Antibody variants against a putative pterin-4-alpha-carbinolamine dehydratase

The target is a putative bacterial pterin-4-alpha-carbinolamine dehydratase. Its binding site spans helices, strands and loops, mixing aspartates with arginines, histidines and nonpolar patches.

Target sequence: MMITEEEATTMTEPSNAESDDQPQNEGLTDDEVRAALGRLPGWQLRDGALRRRFEFADFAEAFAFMSRVAPLAEAANHHPDWSNSYNVVTVDLISHDAGTLTMRDTDLAAAIQRVA

Starting antibody Fv: VH: EVQLLESGGGLVQPGGSLRLSCAASGFDFDKFPMSWVRQAPGKGLEWVSSIRSGSGNTYYADSVKGRFTISRDNSKNTLYLQMNSLRAEDTAVYYCARIAFYYSSSNSSDDVWGQGTTVTVSS VL: QAVLTQPASLSASPGASASLTCTLRSGLSVRGFSIYWYQQKPGSPPQYLLRYYTDSHKQQGSGVPSRFSGSKDASANAGILLISGLQSEDEADYYCMIMHDRDEVFGGGTKLTVL

Co-folded model of the target and the binder:
Amino acid sequence: MMITEEEATTMTEPSNAESDDQPQNEGLTDDEVRAALGRLPGWQLRDGALRRRFEFADFAEAFAFMSRVAPLAEAANHHPDWSNSYNVVTVDLISHDAGTLTMRDTDLAAAIQRVA
Amino acid sequence: EVQLLESGGGLVQPGGSLRLSCAASGFDFDKFPMSWVRQAPGKGLEWVSSIRSGSGNTYYADSVKGRFTISRDNSKNTLYLQMNSLRAEDTAVYYCARIAFYYSSSNSSDDVWGQGTTVTVSS
Amino acid sequence: QAVLTQPASLSASPGASASLTCTLRSGLSVRGFSIYWYQQKPGSPPQYLLRYYTDSHKQQGSGVPSRFSGSKDASANAGILLISGLQSEDEADYYCMIMHDRDEVFGGGTKLTVL
């Protein structure tokens, strides 16, 4: 039984530009976005993106949060538009290439929520 | 109705500076990303810069990085482009644009373009 | 190499159809991009026509006639703007655009002549 390193190499996700029929690349309907927001407390739809503002005790905690998110975003090959001001981190998620929200956005939002 | 009105263009010598303004009305300006797009005489459209509404992150074409600065003042519903170290190849009509990032089957937002303001860089 | 390639010109007769292409460079797949289309007449700013990502995620610009439509040809790696029932007023420059790595990238434009 051979499980080749080719599978490990191909496990790197291709660009979401490869197919509009892939579940992670499908645009979400308004109903799907509403349902996803019901499972994502604190997230809201702003300017077409999923947005959440995170407030921490101090800068060290805010930076540590961003440091926990970075590897999740990198593994997903999907990166937030975000900013930090002292103890506050503001996170926007949208699939820029698609021009709309996809499951990549809601999946990353859920992952971010778990490390907050 | 949605309106974008550019101003601040003019004739300037190479190495000079200009500041463009774009007055926005008819929509919640602070909720939308904004862009500058230019068109040199007889040429196509070229993206210059964008600024996001939430994060405030800015993005620039390679041809203008380090020389141009995009900014916005949400209290005045105004987008700006500070242009420094101007070159002859910066000569163009500069358009302010609202490029919508999201669409859904039930949500429709038009892109909106201003009338443009002309920048001429010549000795 | 250019990210988006459009033919420089295209001619078609009144009443016919024109199919304007916007081809993405190798390494990018048209399936993952919303394709934005704009019309520009001499002396005027660009006017938004439509955006197409998929049949379920597309948007027609306000007041844009239904004879303008967007689609994709995956085998050609191209976005398509179809203009049916061509009228003399459709004579214009047409630009496509995509969002790529947060940059707005325009094609070089196609001059459509209606004769």

The binder's heavy and light chain residues carry the prefixes H: and L:, and target residues have none. Numbering runs sequentially along each chain. Every structure and binding outcome here is computed, and none is measured. Each variant is built on and compared with the best so far, the working design.

1. What happens to binding in the L:S29Y variant? It likely goes down. L:S29, in CDR-L1, has no lasting contact with the target, and the tyrosine version cannot be placed reliably. A bulky ring may disturb the loop, but the contacts offer no explanation.

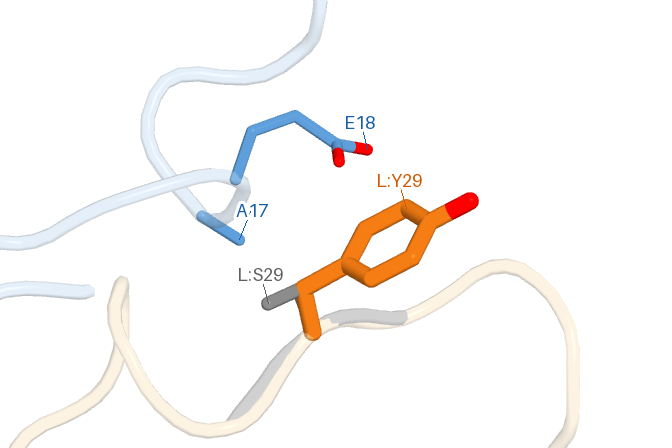
L:S29Y is overlaid on the earlier pose near A17 and E18, with the old side chain gray, the new one orange and target residues blue. Only one of the repeated predictions is pictured each time, with dashes for its possible hydrogen bonds; only those that persist from model to model count as bonds in the text.

2. Does H:K31D weaken or strengthen binding? It is predicted to strengthen it. The CDR-H1 lysine grazes R46 and D47, and the aspartate grazes only D47. Nearby, H:F32 now rests against D47, H:S53 hydrogen-bonds to R51, and H:S55 gains a backbone hydrogen bond with S83. Removing a positive charge near R46 may let these loops settle. H:K31D joins the working design.

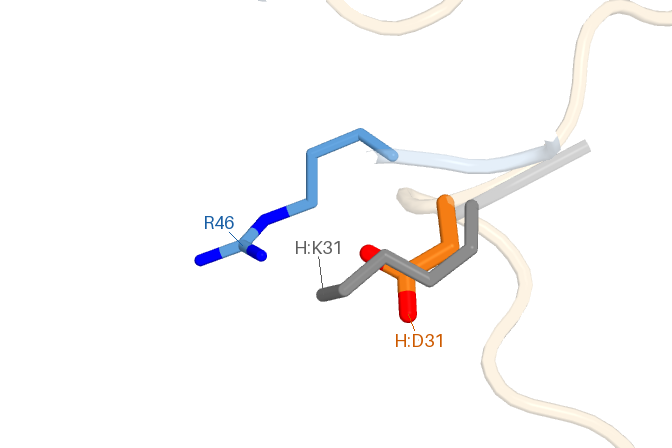
H:K31D is shown with R46.

3. Imagine a binder that differs from the working design only by H:G54D. How would its affinity compare? It is expected to be lower. The CDR-H2 glycine brushes R51, T90 and D92, while the aspartate finds no stable partner. The binder shifts, and although H:R52 gains a salt bridge with D92, it also approaches the like-charged R51. H:F32 loses D47, and H:S55 loses W82 and S83. This turn may have little room for a side chain.

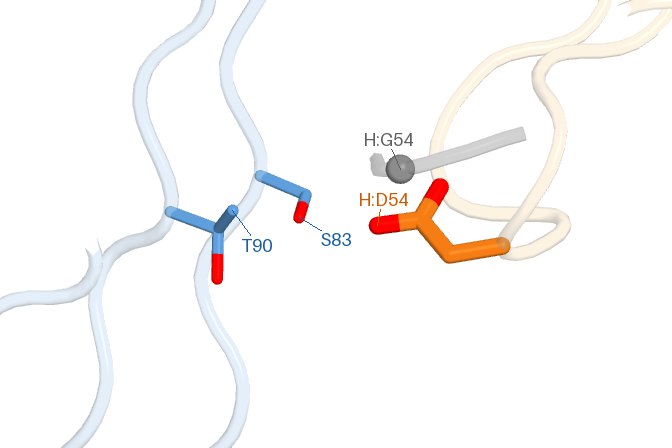
H:G54D appears with S83 and T90, the old binder overlaid on the new pose.

4. Would you expect H:R52I, L:G32L and L:M99F to help the binder engage? No, they should hinder it greatly. Isoleucine cannot reproduce the salt bridge from H:R52 to D81 or its hydrogen bond to H96. L:G32 and L:M99, which both skim the surface around D97, become bulkier. No dependable pose emerges, so lost polar bonds and crowding are both possible causes.

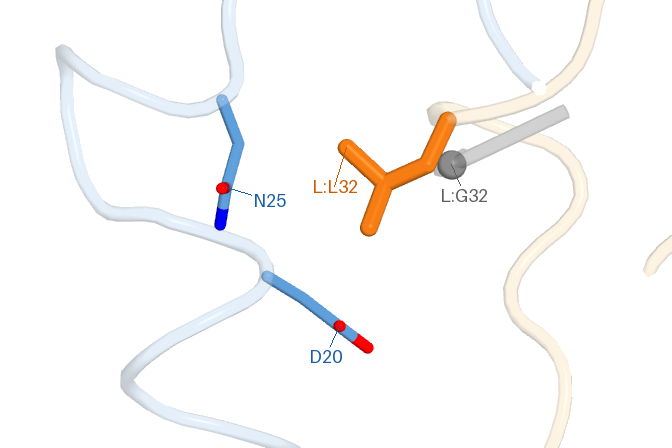
L:G32L is shown with D20 and N25.

5. How do H:S104K and L:R102Y change affinity? They probably lower it. In CDR-H3, the serine's faint contacts with D30 and T100 disappear. In CDR-L3, tyrosine still lies against H96 but lacks the arginine's hydrogen bond to the H79 backbone. That bond, and a positive charge near D81, may matter, though neither mutation is tested alone.

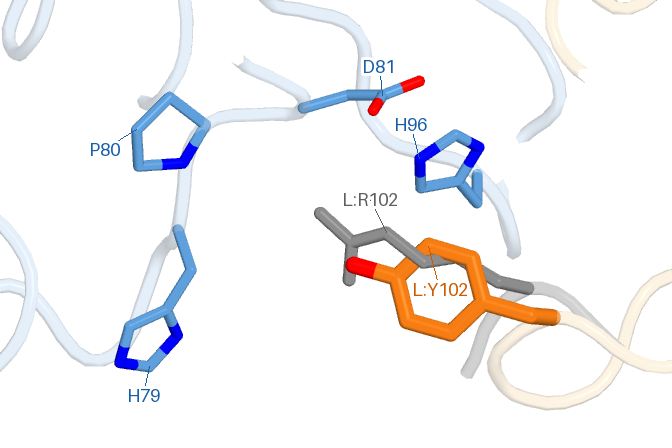
L:R102Y is shown with H79, P80, D81 and H96.

6. Suppose someone swaps in H:G54S, L:R31G and L:R102Y. Is that an upgrade? No, it is a large predicted downgrade. H:S54 meets R51 and hydrogen-bonds to D92, but its neighbors H:S55 and H:N57 lose their bonds to S83 and W82. L:R31G trades a salt bridge with D20 for a backbone hydrogen bond, and L:R102Y again gives up H79. The new contacts apparently cannot repay these losses.

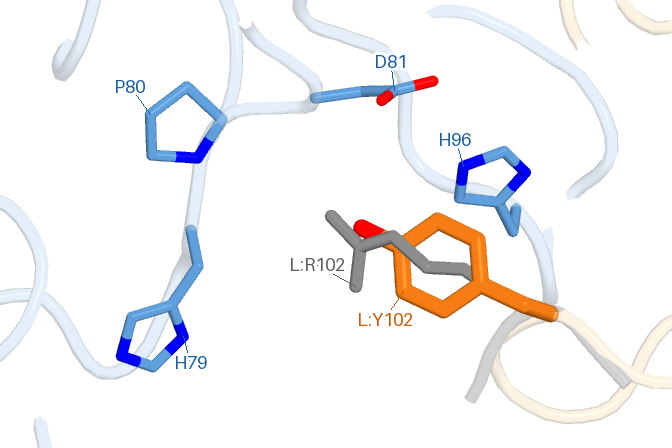
H79, P80, D81 and H96 are drawn alongside L:R102Y.

7. What happens to binding with H:G54K, L:S26L and L:R31I? It likely falls sharply. L:S26 has no regular partner to lose, but isoleucine cannot keep the salt bridge from L:R31 to D20, and H:K54 would put a long, positive side chain near R51. These are only plausible causes, since the modelled complex is uncertain.

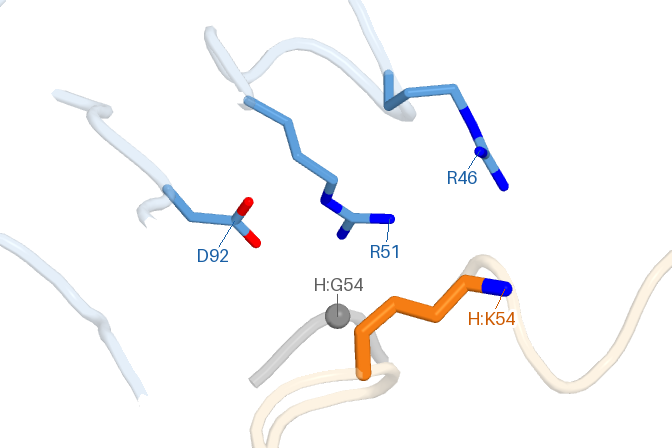
H:G54K is shown with R46, R51 and D92.

8. Do H:S53G, H:S55T and H:Y103F weaken or strengthen binding? In the prediction, they strengthen it. H:T55 keeps W82 and S83 and, in place of D81, reaches T90 and D92, perhaps helped by its extra methyl group. The binder shifts, and H:R52 gains a salt bridge with D92. Meanwhile H:G53 gives up the bond to R51, and H:F103 leaves V33 and L45 to graze D30. The credit cannot be divided, and all three mutations carry forward.

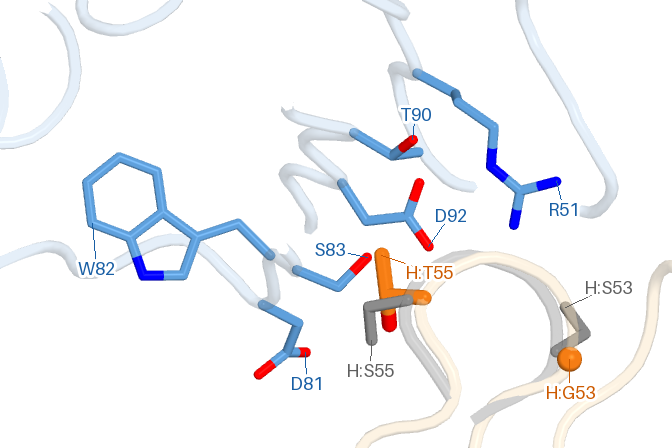
H:S55T and H:S53G are shown with R51, D81, W82, S83, T90 and D92.

9. Imagine the working design with just L:Y53S and L:M99Y added. How would its affinity compare? It is expected to be much lower. L:Y53, in CDR-L2, covers A98 and T100 and hydrogen-bonds to the N25 backbone. Serine may leave a gap there, while L:Y99 may crowd H96 and D97, but there is no trustworthy pose to confirm either idea.

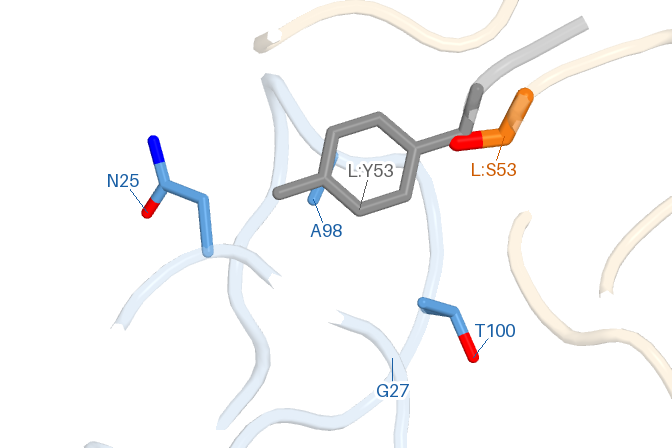
L:Y53S is shown with N25, G27, A98 and T100.

10. Would you expect L:R31K, L:S34L and L:Y53A to help? No, they should hinder engagement severely. L:K31 preserves the D20 salt bridge. L:L34 keeps its backbone bond with D97 and touches G99, but loses the serine's hydrogen bond to the A98 backbone. L:A53 retains none of the tyrosine's contacts. The binder moves, separating H:Y102 from its backbone bond with G99 and L:H57 from its packing against G27, which suggests a poorer fit around A98.

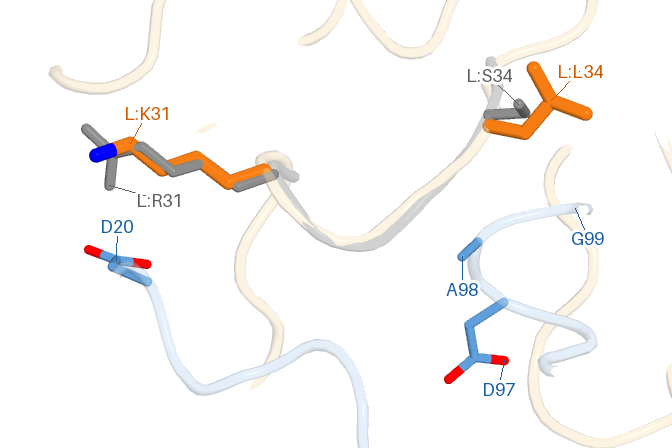
L:R31K and L:S34L appear with D20, D97, A98 and G99, the old binder overlaid on the new pose.

11. How does L:F33G change affinity? It probably lowers it a great deal. This CDR-L1 ring sits against D97, and without it the binder has no convincing placement. Here a single mutation is responsible, perhaps because glycine both removes a packing surface and loosens the loop that holds L:S34.

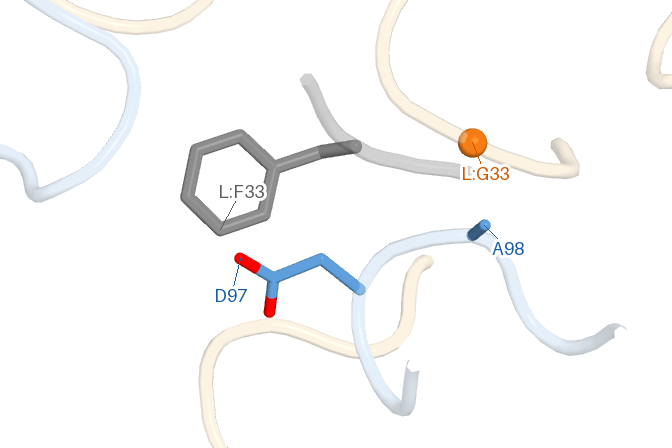
L:F33G is shown with D97 and A98.

12. Suppose someone swaps in H:R52H, L:R31A and L:H57M. Is that an upgrade? No, the prediction is a steep downgrade. The shorter, mostly neutral H:H52 loses the salt bridges with D81 and D92, and L:A31 loses the one with D20. L:M57 lies against G27 and T100 without the histidine's hydrogen bonds to the G27 and L28 backbone. In the shifted pose, H:D31 pairs with R51 and H:Y102 trades G99 for L45, apparently too little compensation.

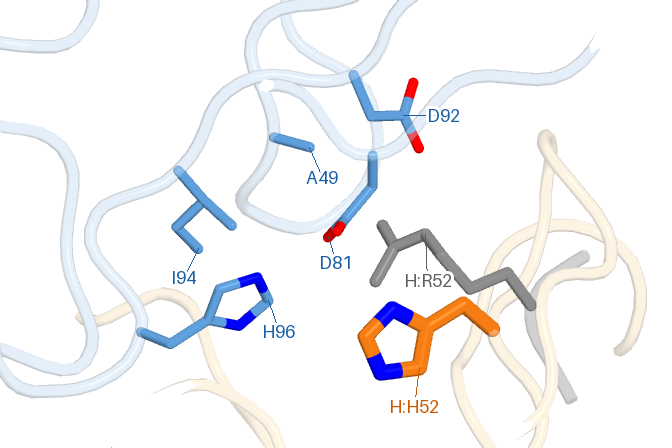
H:R52H is shown with A49, D81, D92, I94 and H96.

13. What happens to binding with H:S104Y, L:S34R and L:R102H? It likely drops a long way. H:S104 only brushes D30, whereas L:S34 bonds to the backbone of D97 and A98, and L:R102 engages H79, D81 and H96. Arginine may be too large for the serine's place, and histidine is a poor salt-bridge partner for D81. The pose is too doubtful to say more.

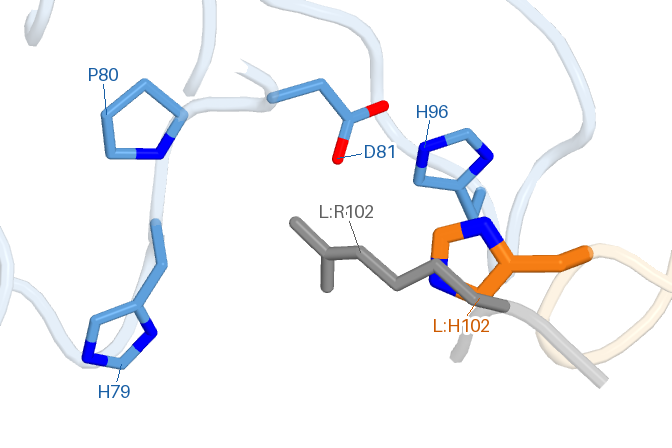
L:R102H is shown with H79, P80, D81 and H96.

14. Do H:P33Y and L:Y53L weaken or strengthen binding? They are computed to strengthen it. H:P33 has no settled contact, while H:Y33 makes a backbone hydrogen bond to D47, possibly because replacing proline frees a backbone NH. L:L53 lets go of N25 and T100 but still covers A98. H:D31 gains a salt bridge with R51, and H:R52 loses its bridge with D81 while gaining contacts with D92 and H96. Both mutations enter the working design.

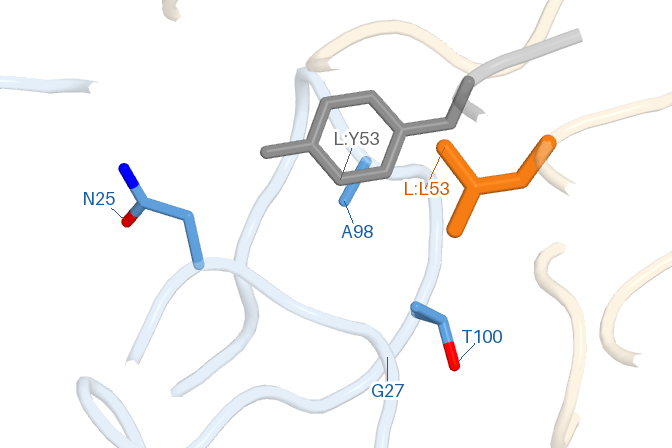
L:Y53L is shown with N25, G27, A98 and T100.

15. Imagine a version that differs only by L:F33Y. How would its affinity compare? Predicted affinity is roughly unchanged. Either ring rests against D97, and the hydroxyl appears to add nothing. The working design keeps phenylalanine.

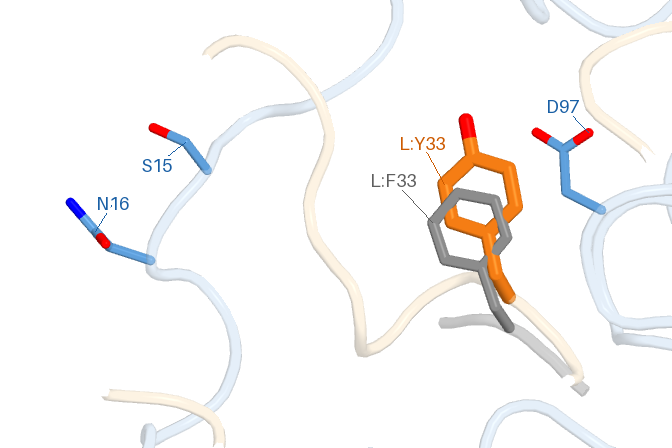
L:F33Y is shown with S15, N16 and D97.

16. Would you expect H:Y33K, H:S104Y and L:L28I to help? Yes, they should. H:K33 keeps the backbone bond to D47, so that bond needs no ring. H:Y104 exchanges the serine's hydrogen bond to D47 for packing against D30, V33 and L45, a partly nonpolar patch suited to an aromatic side chain. L:I28, like the leucine, makes no lasting contact. H:F103 settles against D47 and G48, and H:R52 regains its D81 bridge while losing its H96 bond. The new packing may drive the gain, although H:S104Y is never tested alone and also appears in variant 13, where its companions may outweigh it. All three are kept.

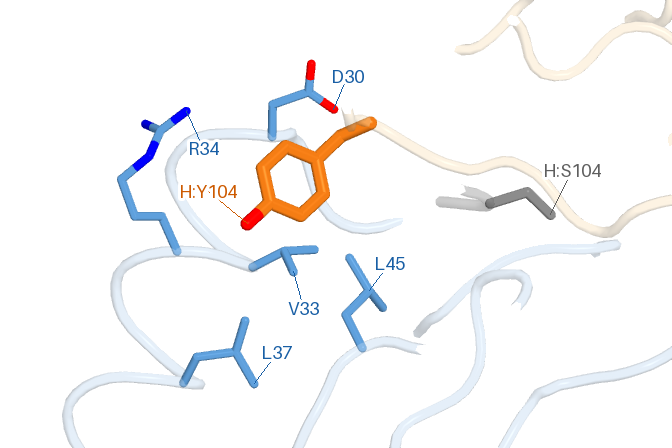
H:S104Y appears with D30, V33, R34, L37 and L45, the old binder overlaid on the new pose.

Variant 16 is the best design overall and is predicted to bind far better than the start. It carries H:K31D, H:P33K, H:S53G, H:S55T, H:Y103F, H:S104Y, L:L28I and L:Y53L.

Final sequence: VH: EVQLLESGGGLVQPGGSLRLSCAASGFDFDDFKMSWVRQAPGKGLEWVSSIRGGTGNTYYADSVKGRFTISRDNSKNTLYLQMNSLRAEDTAVYYCARIAFYFYSSNSSDDVWGQGTTVTVSS VL: QAVLTQPASLSASPGASASLTCTLRSGISVRGFSIYWYQQKPGSPPQYLLRYLTDSHKQQGSGVPSRFSGSKDASANAGILLISGLQSEDEADYYCMIMHDRDEVFGGGTKLTVL

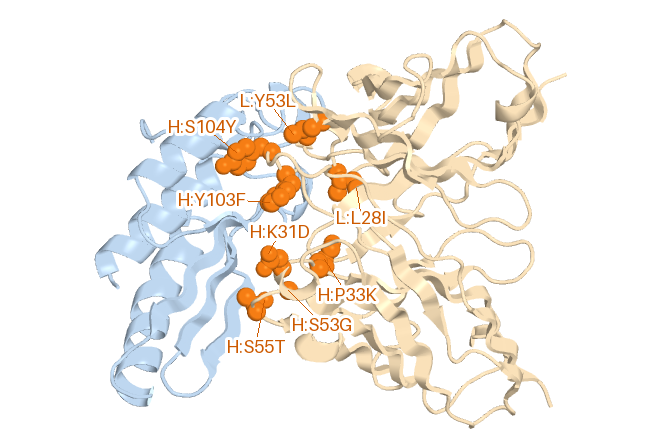
The final complex shows the target in pale blue and the binder in pale orange, with side chains that differ from the start as orange spheres.

So what does this target want from a binder? The predictions favor arginines facing its aspartates: H:R52 at D81 and D92, and L:R102 at D81. A positive residue at L:R31 may also help, though its D20 bridge is absent from the final complex. Near the target's R46, they prefer the acidic H:D31 to lysine.

Along D97 to T100, they favor a ring at L:F33, a small polar L:S34, leucine or tyrosine covering A98, and backbone pairing between H:Y102 and G99, with H:F101 and L:H57 packed alongside. In the heavy chain, they favor H:T55 against the strands, a residue other than proline at H:K33, and aromatic H:Y104 against V33 and L45. Many of these preferences rest on grouped mutations.

The clearest things to avoid, each predicted to weaken binding on its own, are removing the ring of L:F33, putting aspartate at H:G54 and putting tyrosine at L:S29. The grouped variants also argue against other side chains at H:G54, replacing the interface arginines, shrinking L:L53 to serine or alanine, and adding bulk at L:G32, L:S34 or L:M99.